Reading a nanobody interface, change by change

The target is a nucleotidyltransferase from the Patescibacteria group: MKRNPKLFIADIFESIELIEKHINGLTYNEFLKDITAQDAVIRRFEIIGEATKNVPDYIKQEHMQIPWKQMAGMRDMLTHEYFGIVTKRIWDTIKKDLPKLKKQIEKILEEFKIS

The starting nanobody, numbered sequentially along its chain, is: QVQLVESGGGLVQAGDSLRLSCAASGRTSSTFYMGWFRQALGKEREFVAVIDWSDGTTYYTDSVKGRFTISRDNAKNTVYLQMNSLKPEDTAVYYCARLEPEDESGWALGPLKTYWGQGTQVTVSS

The two are predicted to dock like this:
Amino acid sequence: MKRNPKLFIADIFESIELIEKHINGLTYNEFLKDITAQDAVIRRFEIIGEATKNVPDYIKQEHMQIPWKQMAGMRDMLTHEYFGIVTKRIWDTIKKDLPKLKKQIEKILEEFKIS
Amino acid sequence: QVQLVESGGGLVQAGDSLRLSCAASGRTSSTFYMGWFRQALGKEREFVAVIDWSDGTTYYTDSVKGRFTISRDNAKNTVYLQMNSLKPEDTAVYYCARLEPEDESGWALGPLKTYWGQGTQVTVSS
Repeated sequence: MKRNPKLFIADIFESIELIEKHINGLTYNEFLKDITAQDAVIRRFEIIGEATKNVPDYIKQEHMQIPWKQMAGMRDMLTHEYFGIVTKRIWDTIKKDLPKLKKQIEKILEEFKIS
Repeated sequence: QVQLVESGGGLVQAGDSLRLSCAASGRTSSTFYMGWFRQALGKEREFVAVIDWSDGTTYYTDSVKGRFTISRDNAKNTVYLQMNSLKPEDTAVYYCARLEPEDESGWALGPLKTYWGQGTQVTVSS
């Protein structure tokens, strides 16, 4: 287990911000044709997955509404899926799931600042 | 229990058209995607076309774009695959598939459970 869990939470937050930057101004059809943006986003989801594996259980238990298990599994999912449906699922995660997750992760980071 | 019943396969000549149908039993409110995969002899099963069940958006593998059209009839819980300009390389067993989330999180990249039909043979002779 890593000694400072704040670093893993910060990695998750930073990766969400970079995903938002990589897709800024794109429609889904533009994203589908932009291999560079797709690769950059996939890399950030892999980082989120790895960081999530290192988040201590006590933090996950305090924030059980966050889909920690699904986040931790993203690297395996992305490594084995290169069909067109995977690109749609990536886009849906960015548009549907990440805005709420970002707020939840930011709240965890603020808890570290207060304590 | 989910059941998927395919129909419409057969033997046709290159350049012909076929329309596949797949009727799903039960409610489809938890379905993420429905569509078609195919498996040619000696090959792995491959993606052909799906519909996002929430908004009706369609997705195709590159080799069928412009030739195949997937559509649905929500009232009948049925998905169709219109296959035009068929080629010998389209010869395969076509499987209807229903993809649902494996857990209750709703996370779009979460694991999916796939329900398969029994398959219908499409053979395209030259």

All structures here are computed, and each verdict rests on a predicted interface score rather than a measured affinity.

We begin with D103E+G110S in the binder's CDR3. D103 hydrogen-bonds to target Q70, and the backbone of G110 to target R89. The pair is expected to hurt, so the starting design stays the baseline, our running best. The variant has no reliable pose, and we cannot tell which change is responsible.

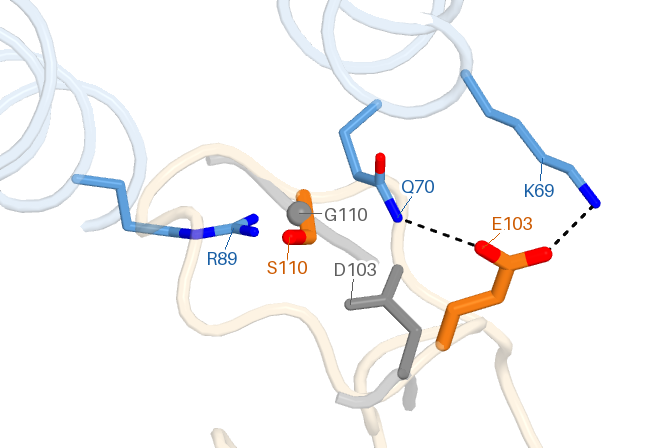
D103E+G110S near target K69, Q70 and R89, with old side chains gray, new ones orange and target residues blue. These views use one predicted model apiece and draw its polar contacts as dashes; only those that persist from model to model count as bonds in the text.

Next comes D52E+L109F+G110R. In CDR2, D52 forms a salt bridge with target K88, close to the like-charged D92. In CDR3, L109 lies against target F45, M74, R89, I90 and T93, beside G110. Computed binding goes down, and we keep the baseline. Again the pose is uncertain; perhaps position 110 has little room for a side chain.

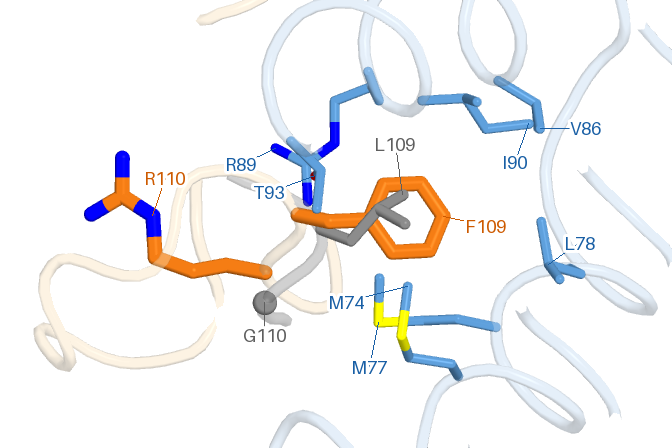
L109F+G110R among target M74, R89, I90 and T93.

Now take L99Q+P111F, where the original CDR3 residues only graze target I85 and Q70, respectively. This is predicted to be neutral and is not kept. Q99 has no lasting contact, while F111 reaches target D76 and M77. Added contact evidently need not improve a design.

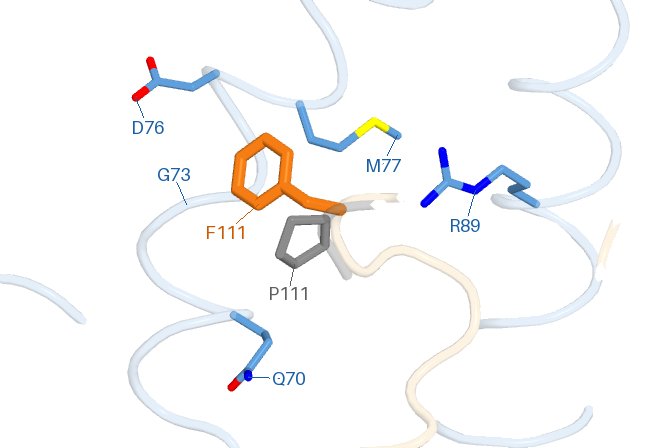
P111F near target Q70, D76 and M77.

In T57W+S105N, the CDR2 threonine has no stable partner, and the CDR3 serine just brushes target Q70. Computed binding goes up sharply, making this the baseline. W57 rests against target Y28, I85 and K88, while N105 makes no lasting contact. Binder W107 and L109 gain backbone hydrogen bonds, and D103 loses its hold on target Q70. A broad ring covering nonpolar surface is the likeliest explanation, though the changes are not tested separately.

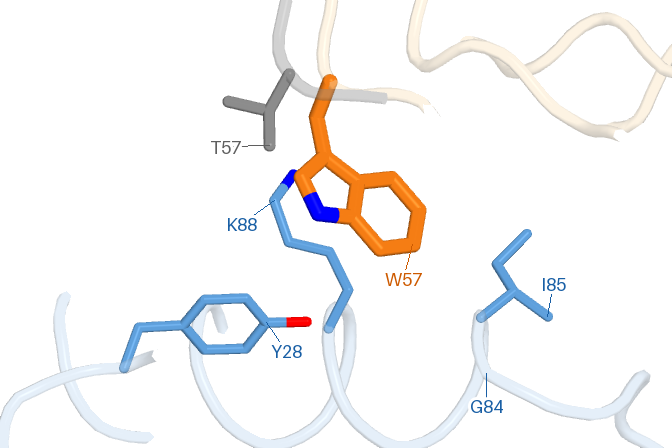
T57W beside target Y28, G84, I85 and K88.

W107Y+A108Y+L109F alters the middle of CDR3. W107 covers a largely greasy patch including target P67, M71, M74 and L101. A108 makes backbone hydrogen bonds to target R89 and D97, and L109 contacts M74, L78 and I90, among others. The trio is predicted to be neutral, and the baseline stands. Y107 hydrogen-bonds to target Q104, Y108 reaches K96, and F109 takes over much of the tryptophan's former patch. Gains and losses may cancel.

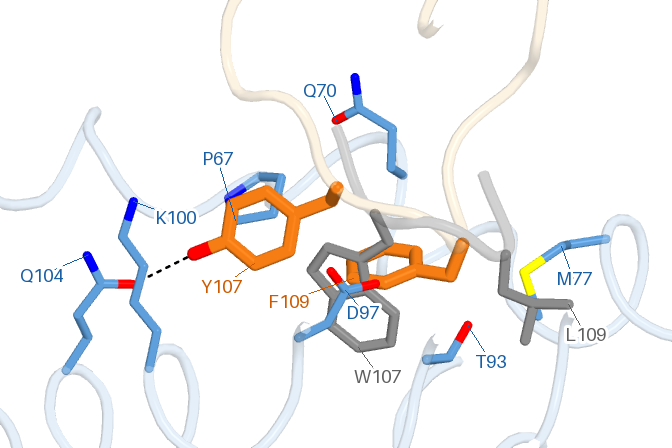
L109F+W107Y with target P67, Q70, T93, D97 and Q104.

Staying in CDR3, consider D103L+P111A+L112T. D103 and P111 touch the target only lightly, while L112 leans on target R89. The variant is far inferior by the score and is dropped. T112 hydrogen-bonds to that arginine, but the pose shifts and binder W107 and A108 lose contacts. The smaller residues at 111 and 112 may support the loop less well.

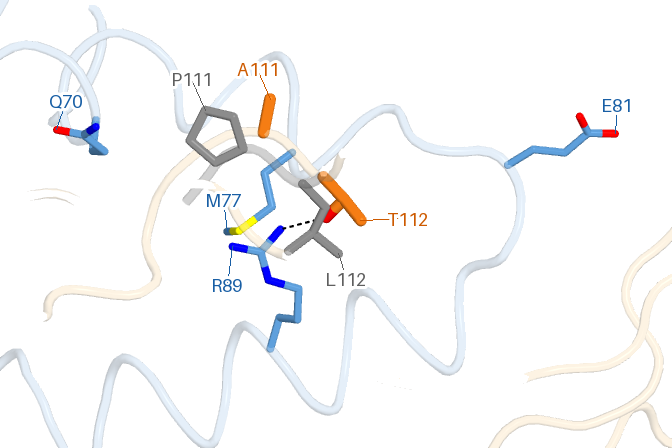
L112T+P111A near target Q70, M77 and R89.

G106L+L109Y replaces a CDR3 glycine that skims target Q70 and the leucine nestled against M74, L78 and I90. This is expected to hurt, so we leave it. L106 meets target D97, but Y109 touches only M77, and binder W107 and A108 lose backbone hydrogen bonds. Possibly the tyrosine's hydroxyl suits the leucine's greasy site poorly.

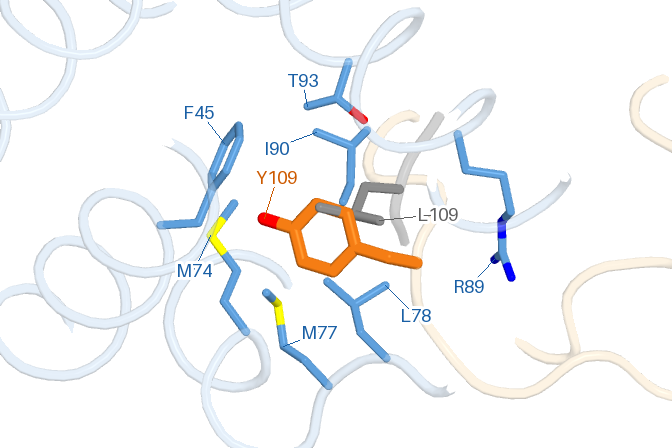
L109Y with target M74, M77, L78 and I90.

Then we have L99V+L109W+G110P, all in CDR3. L99 now rests on target Y82, and both L109 and G110 make backbone hydrogen bonds to R89. Computed binding falls steeply, and the baseline holds. No dependable pose emerges. Proline restricts the backbone and tryptophan demands space, so either might disrupt the loop.

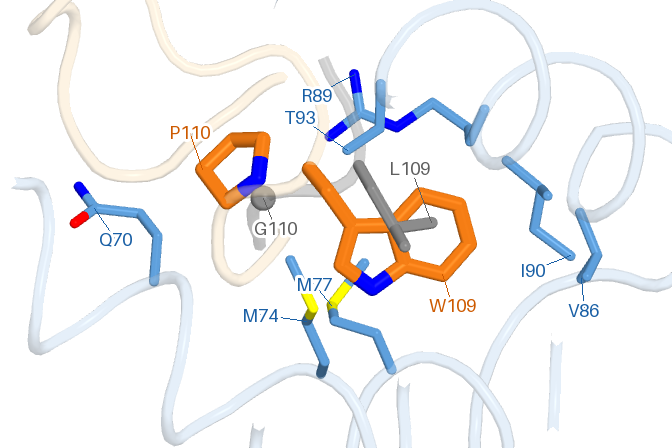
L109W+G110P near target M74, R89, I90 and T93.

D55L+G106I+G110K involves the CDR2 aspartate paired with target K88 and the CDR3 glycines by Q70 and R89. It is predicted to be strongly deleterious and is discarded. The pose is unresolved, as with every replacement of G110 so far. That suggests the loop needs glycine here, although removing the charge at 55 could also matter.

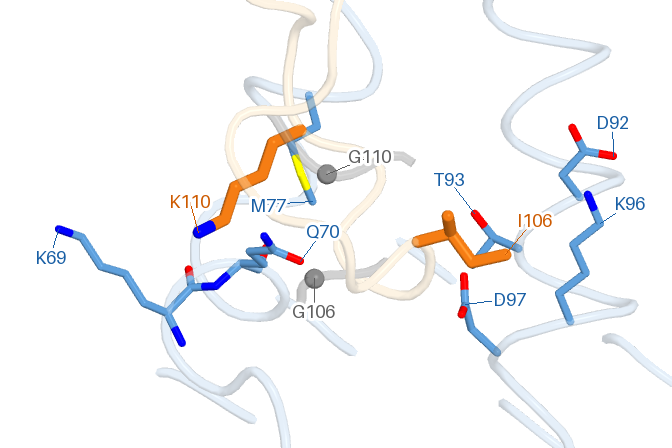
G106I+G110K laid onto the earlier design's pose, near target Q70, T93 and D97.

With D52Q+W57Y+L99V, we change two CDR2 residues, the salt bridge to target K88 and the ring on Y28, I85 and K88, plus the CDR3 leucine on Y82. The result is inferior by the score, leaving the baseline in place. Q52 hydrogen-bonds to target D92, and Y57 to Y28, but Y57 misses I85 and V99 leaves Y82. Reduced nonpolar coverage is a plausible cost.

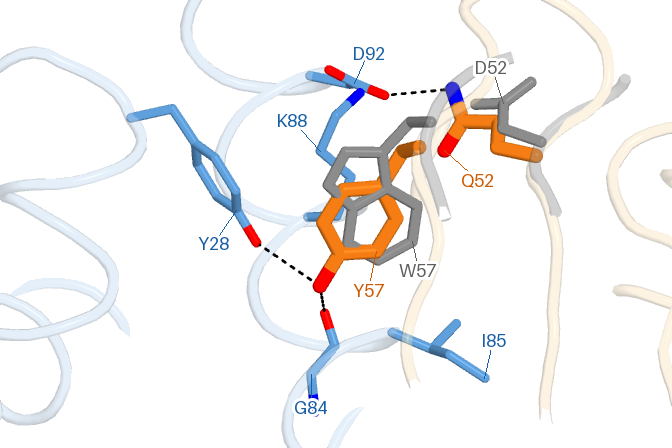
W57Y+D52Q with target Y28, I85, K88 and D92.

A108W+T114I enlarges the CDR3 alanine beside target D92 and replaces a threonine in that loop with no regular partner. Computed binding hardly moves, and neither change is kept. W108 retains its backbone hydrogen bonds and reaches target K96, while I114 grazes Y82. Position 108 seems to accept bulk, though contacts lost by binder L99, W107 and L109 may offset the gain.

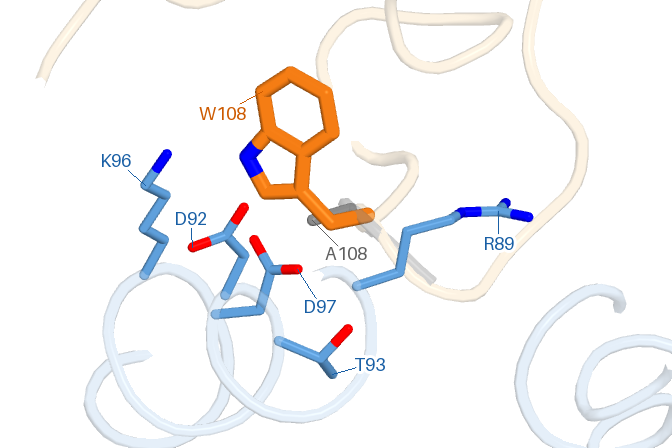
A108W beside target R89, D92, K96 and D97.

Y33D+D52E+L99N spans all three loops. Y33, in CDR1, lies on target I85 and R89; D52 pairs with K88, and L99 touches Y82. This is expected to hurt badly, and we set it aside. E52 preserves the salt bridge, but D33 and N99 hold no steady contacts. Small polar groups probably cannot replace the lost packing.

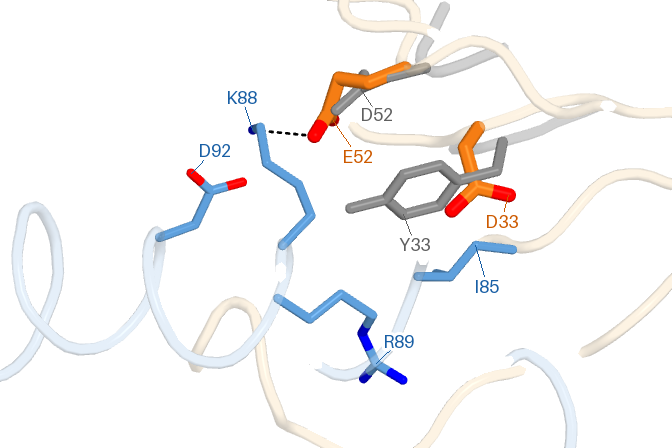
D52E+Y33D near target I85, K88, R89 and D92.

D52N+L99T revisits the binder's contacts with target K88 and Y82. The pair is predicted to be deleterious, so the baseline stays. N52 only skirts target K88 and D92, and T99 loses Y82. Either loss could account for the drop.

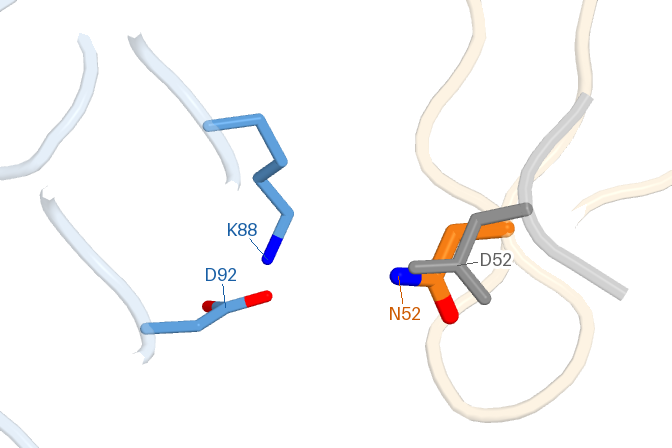
D52N beside target K88 and D92.

Now consider W107Y+A108H in CDR3, where the tryptophan covers target P67, M71 and M74 and the alanine's backbone binds R89 and D97. This variant is superior by the score and becomes the baseline. Y107 contacts target P67, D97 and K100 and hydrogen-bonds to Q104. H108 keeps the backbone bonds, lies against K96 and adds a hydrogen bond to D97. Binder L109 moves toward target P67 and M71, and binder E102 forms a salt bridge with target K69. Histidine's polar ring may suit this charged spot, but the whole loop's contacts are rearranged, so credit is uncertain.

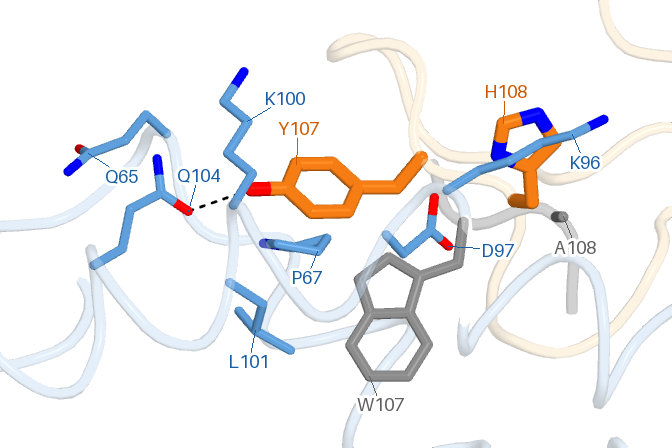
W107Y+A108H with target P67, K96, D97, K100 and Q104.

E104D+Y107W+L109F also lies in CDR3. E104 has no stable partner, Y107 bonds to target Q104, and L109 sits on P67, Q70, M71, T93 and D97. The combination is expected to help, and we carry it forward. D104 remains unengaged, W107 trades the Q104 bond for contact with target L101, and F109 adds M74. Binder L99 and L112 engage target Y82, while E102 loses its salt bridge. Larger rings probably fill the surface better here, though L109F brings no gain in its earlier combinations.

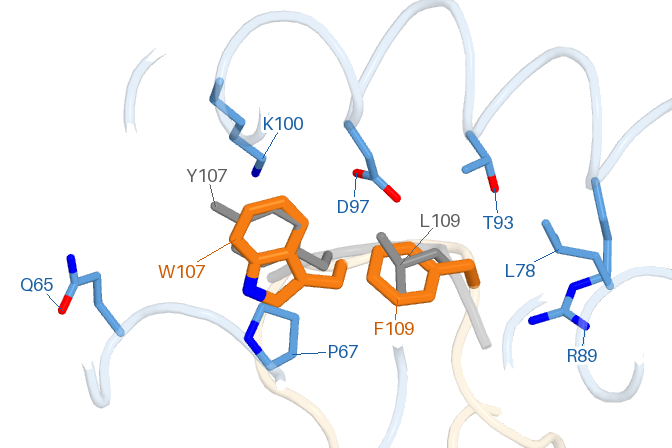
L109F+Y107W near target P67, T93, D97 and K100.

T31N+F32Y changes CDR1 residues that have no consistent contact with the target. It is predicted to be neutral and is not adopted. The new side chains find no partner either, which probably explains the result.

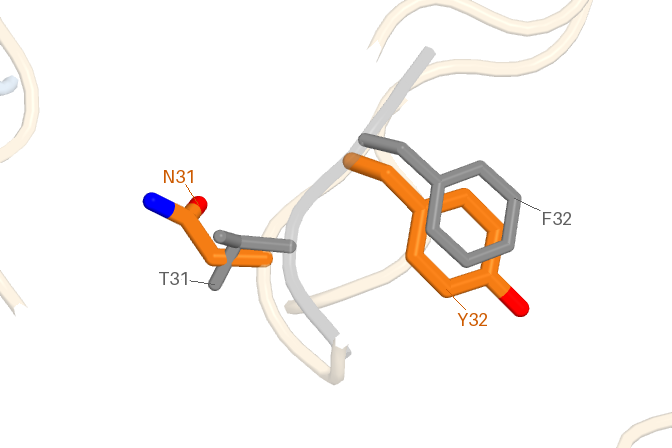
T31N+F32Y, with no target residue close enough to be drawn.

In Y59L+L112D, the CDR2 tyrosine rests on target G84, and the CDR3 leucine lies against Y82 and R89, with a backbone hydrogen bond to Y82. Computed binding goes down a long way, and the baseline remains. The pose cannot be trusted. Even beside an arginine, a negative charge may be a poor substitute for packing, though Y59L could share the blame.

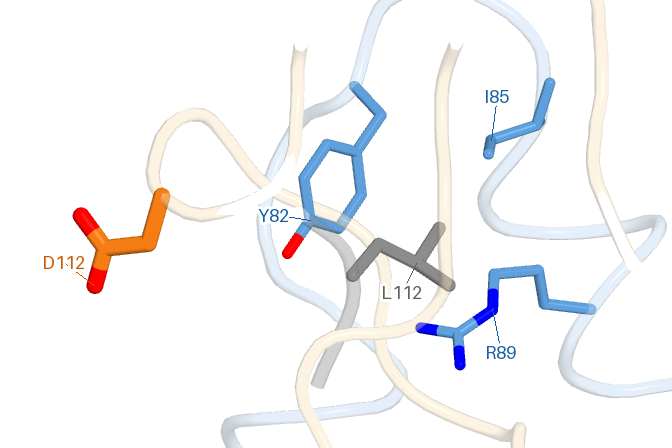
L112D laid onto the earlier design's pose, near target Y82, I85 and R89.

D52Q+D103T replaces the CDR2 aspartate paired with target K88 and a CDR3 aspartate that brushes Q70. The variant is about level by the score, so it is not kept. Q52 hydrogen-bonds to both target K88 and D92, T103 still grazes Q70, and binder L112 loses target Y82. Glutamine may make up for the salt bridge by turning a repulsive neighbour into a partner.

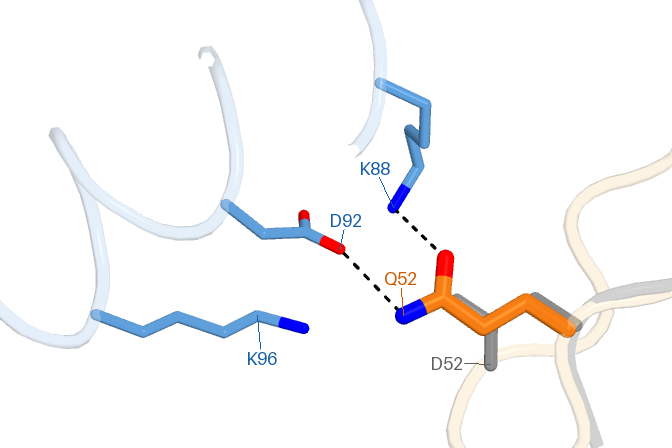
D52Q with target K88, D92 and K96.

The best design overall carries T57W+E104D+S105N+A108H+L109F, with W107 restored. It is far superior to the start by the score, and its predicted interface is confident.

Its sequence is: QVQLVESGGGLVQAGDSLRLSCAASGRTSSTFYMGWFRQALGKEREFVAVIDWSDGWTYYTDSVKGRFTISRDNAKNTVYLQMNSLKPEDTAVYYCARLEPEDDNGWHFGPLKTYWGQGTQVTVSS

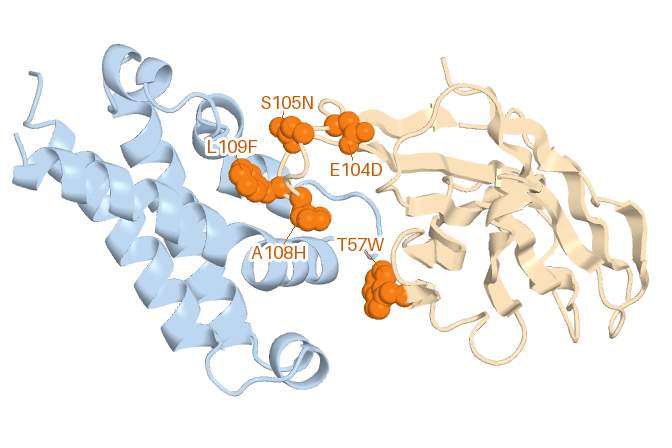
The final complex, with the target pale blue, the binder pale orange and side chains that differ from the start as orange spheres.

So what does this target want? The predictions favor broad rings on its nonpolar surfaces: binder W57 on target Y28, I85 and K88, W107 on P67 and L101, and F109 on M71, M74 and T93. At 108 they favor histidine, which bonds to target D97, and at 110 glycine, whose backbone bonds to R89. Binder Y33, Y59, L99 and L112 pack around target Y82 to R89, supported by framework F37 and F47 on target F83. Binder D52 and D55 pair with target K88, although glutamine appears tolerable at 52.

The predictions argue against replacing G110, against tyrosine or tryptophan at 109, and against shrinking the packing residues at 33, 59 and 112, or at 99 once it meets target Y82. Every trial combines changes, so these preferences remain inferences.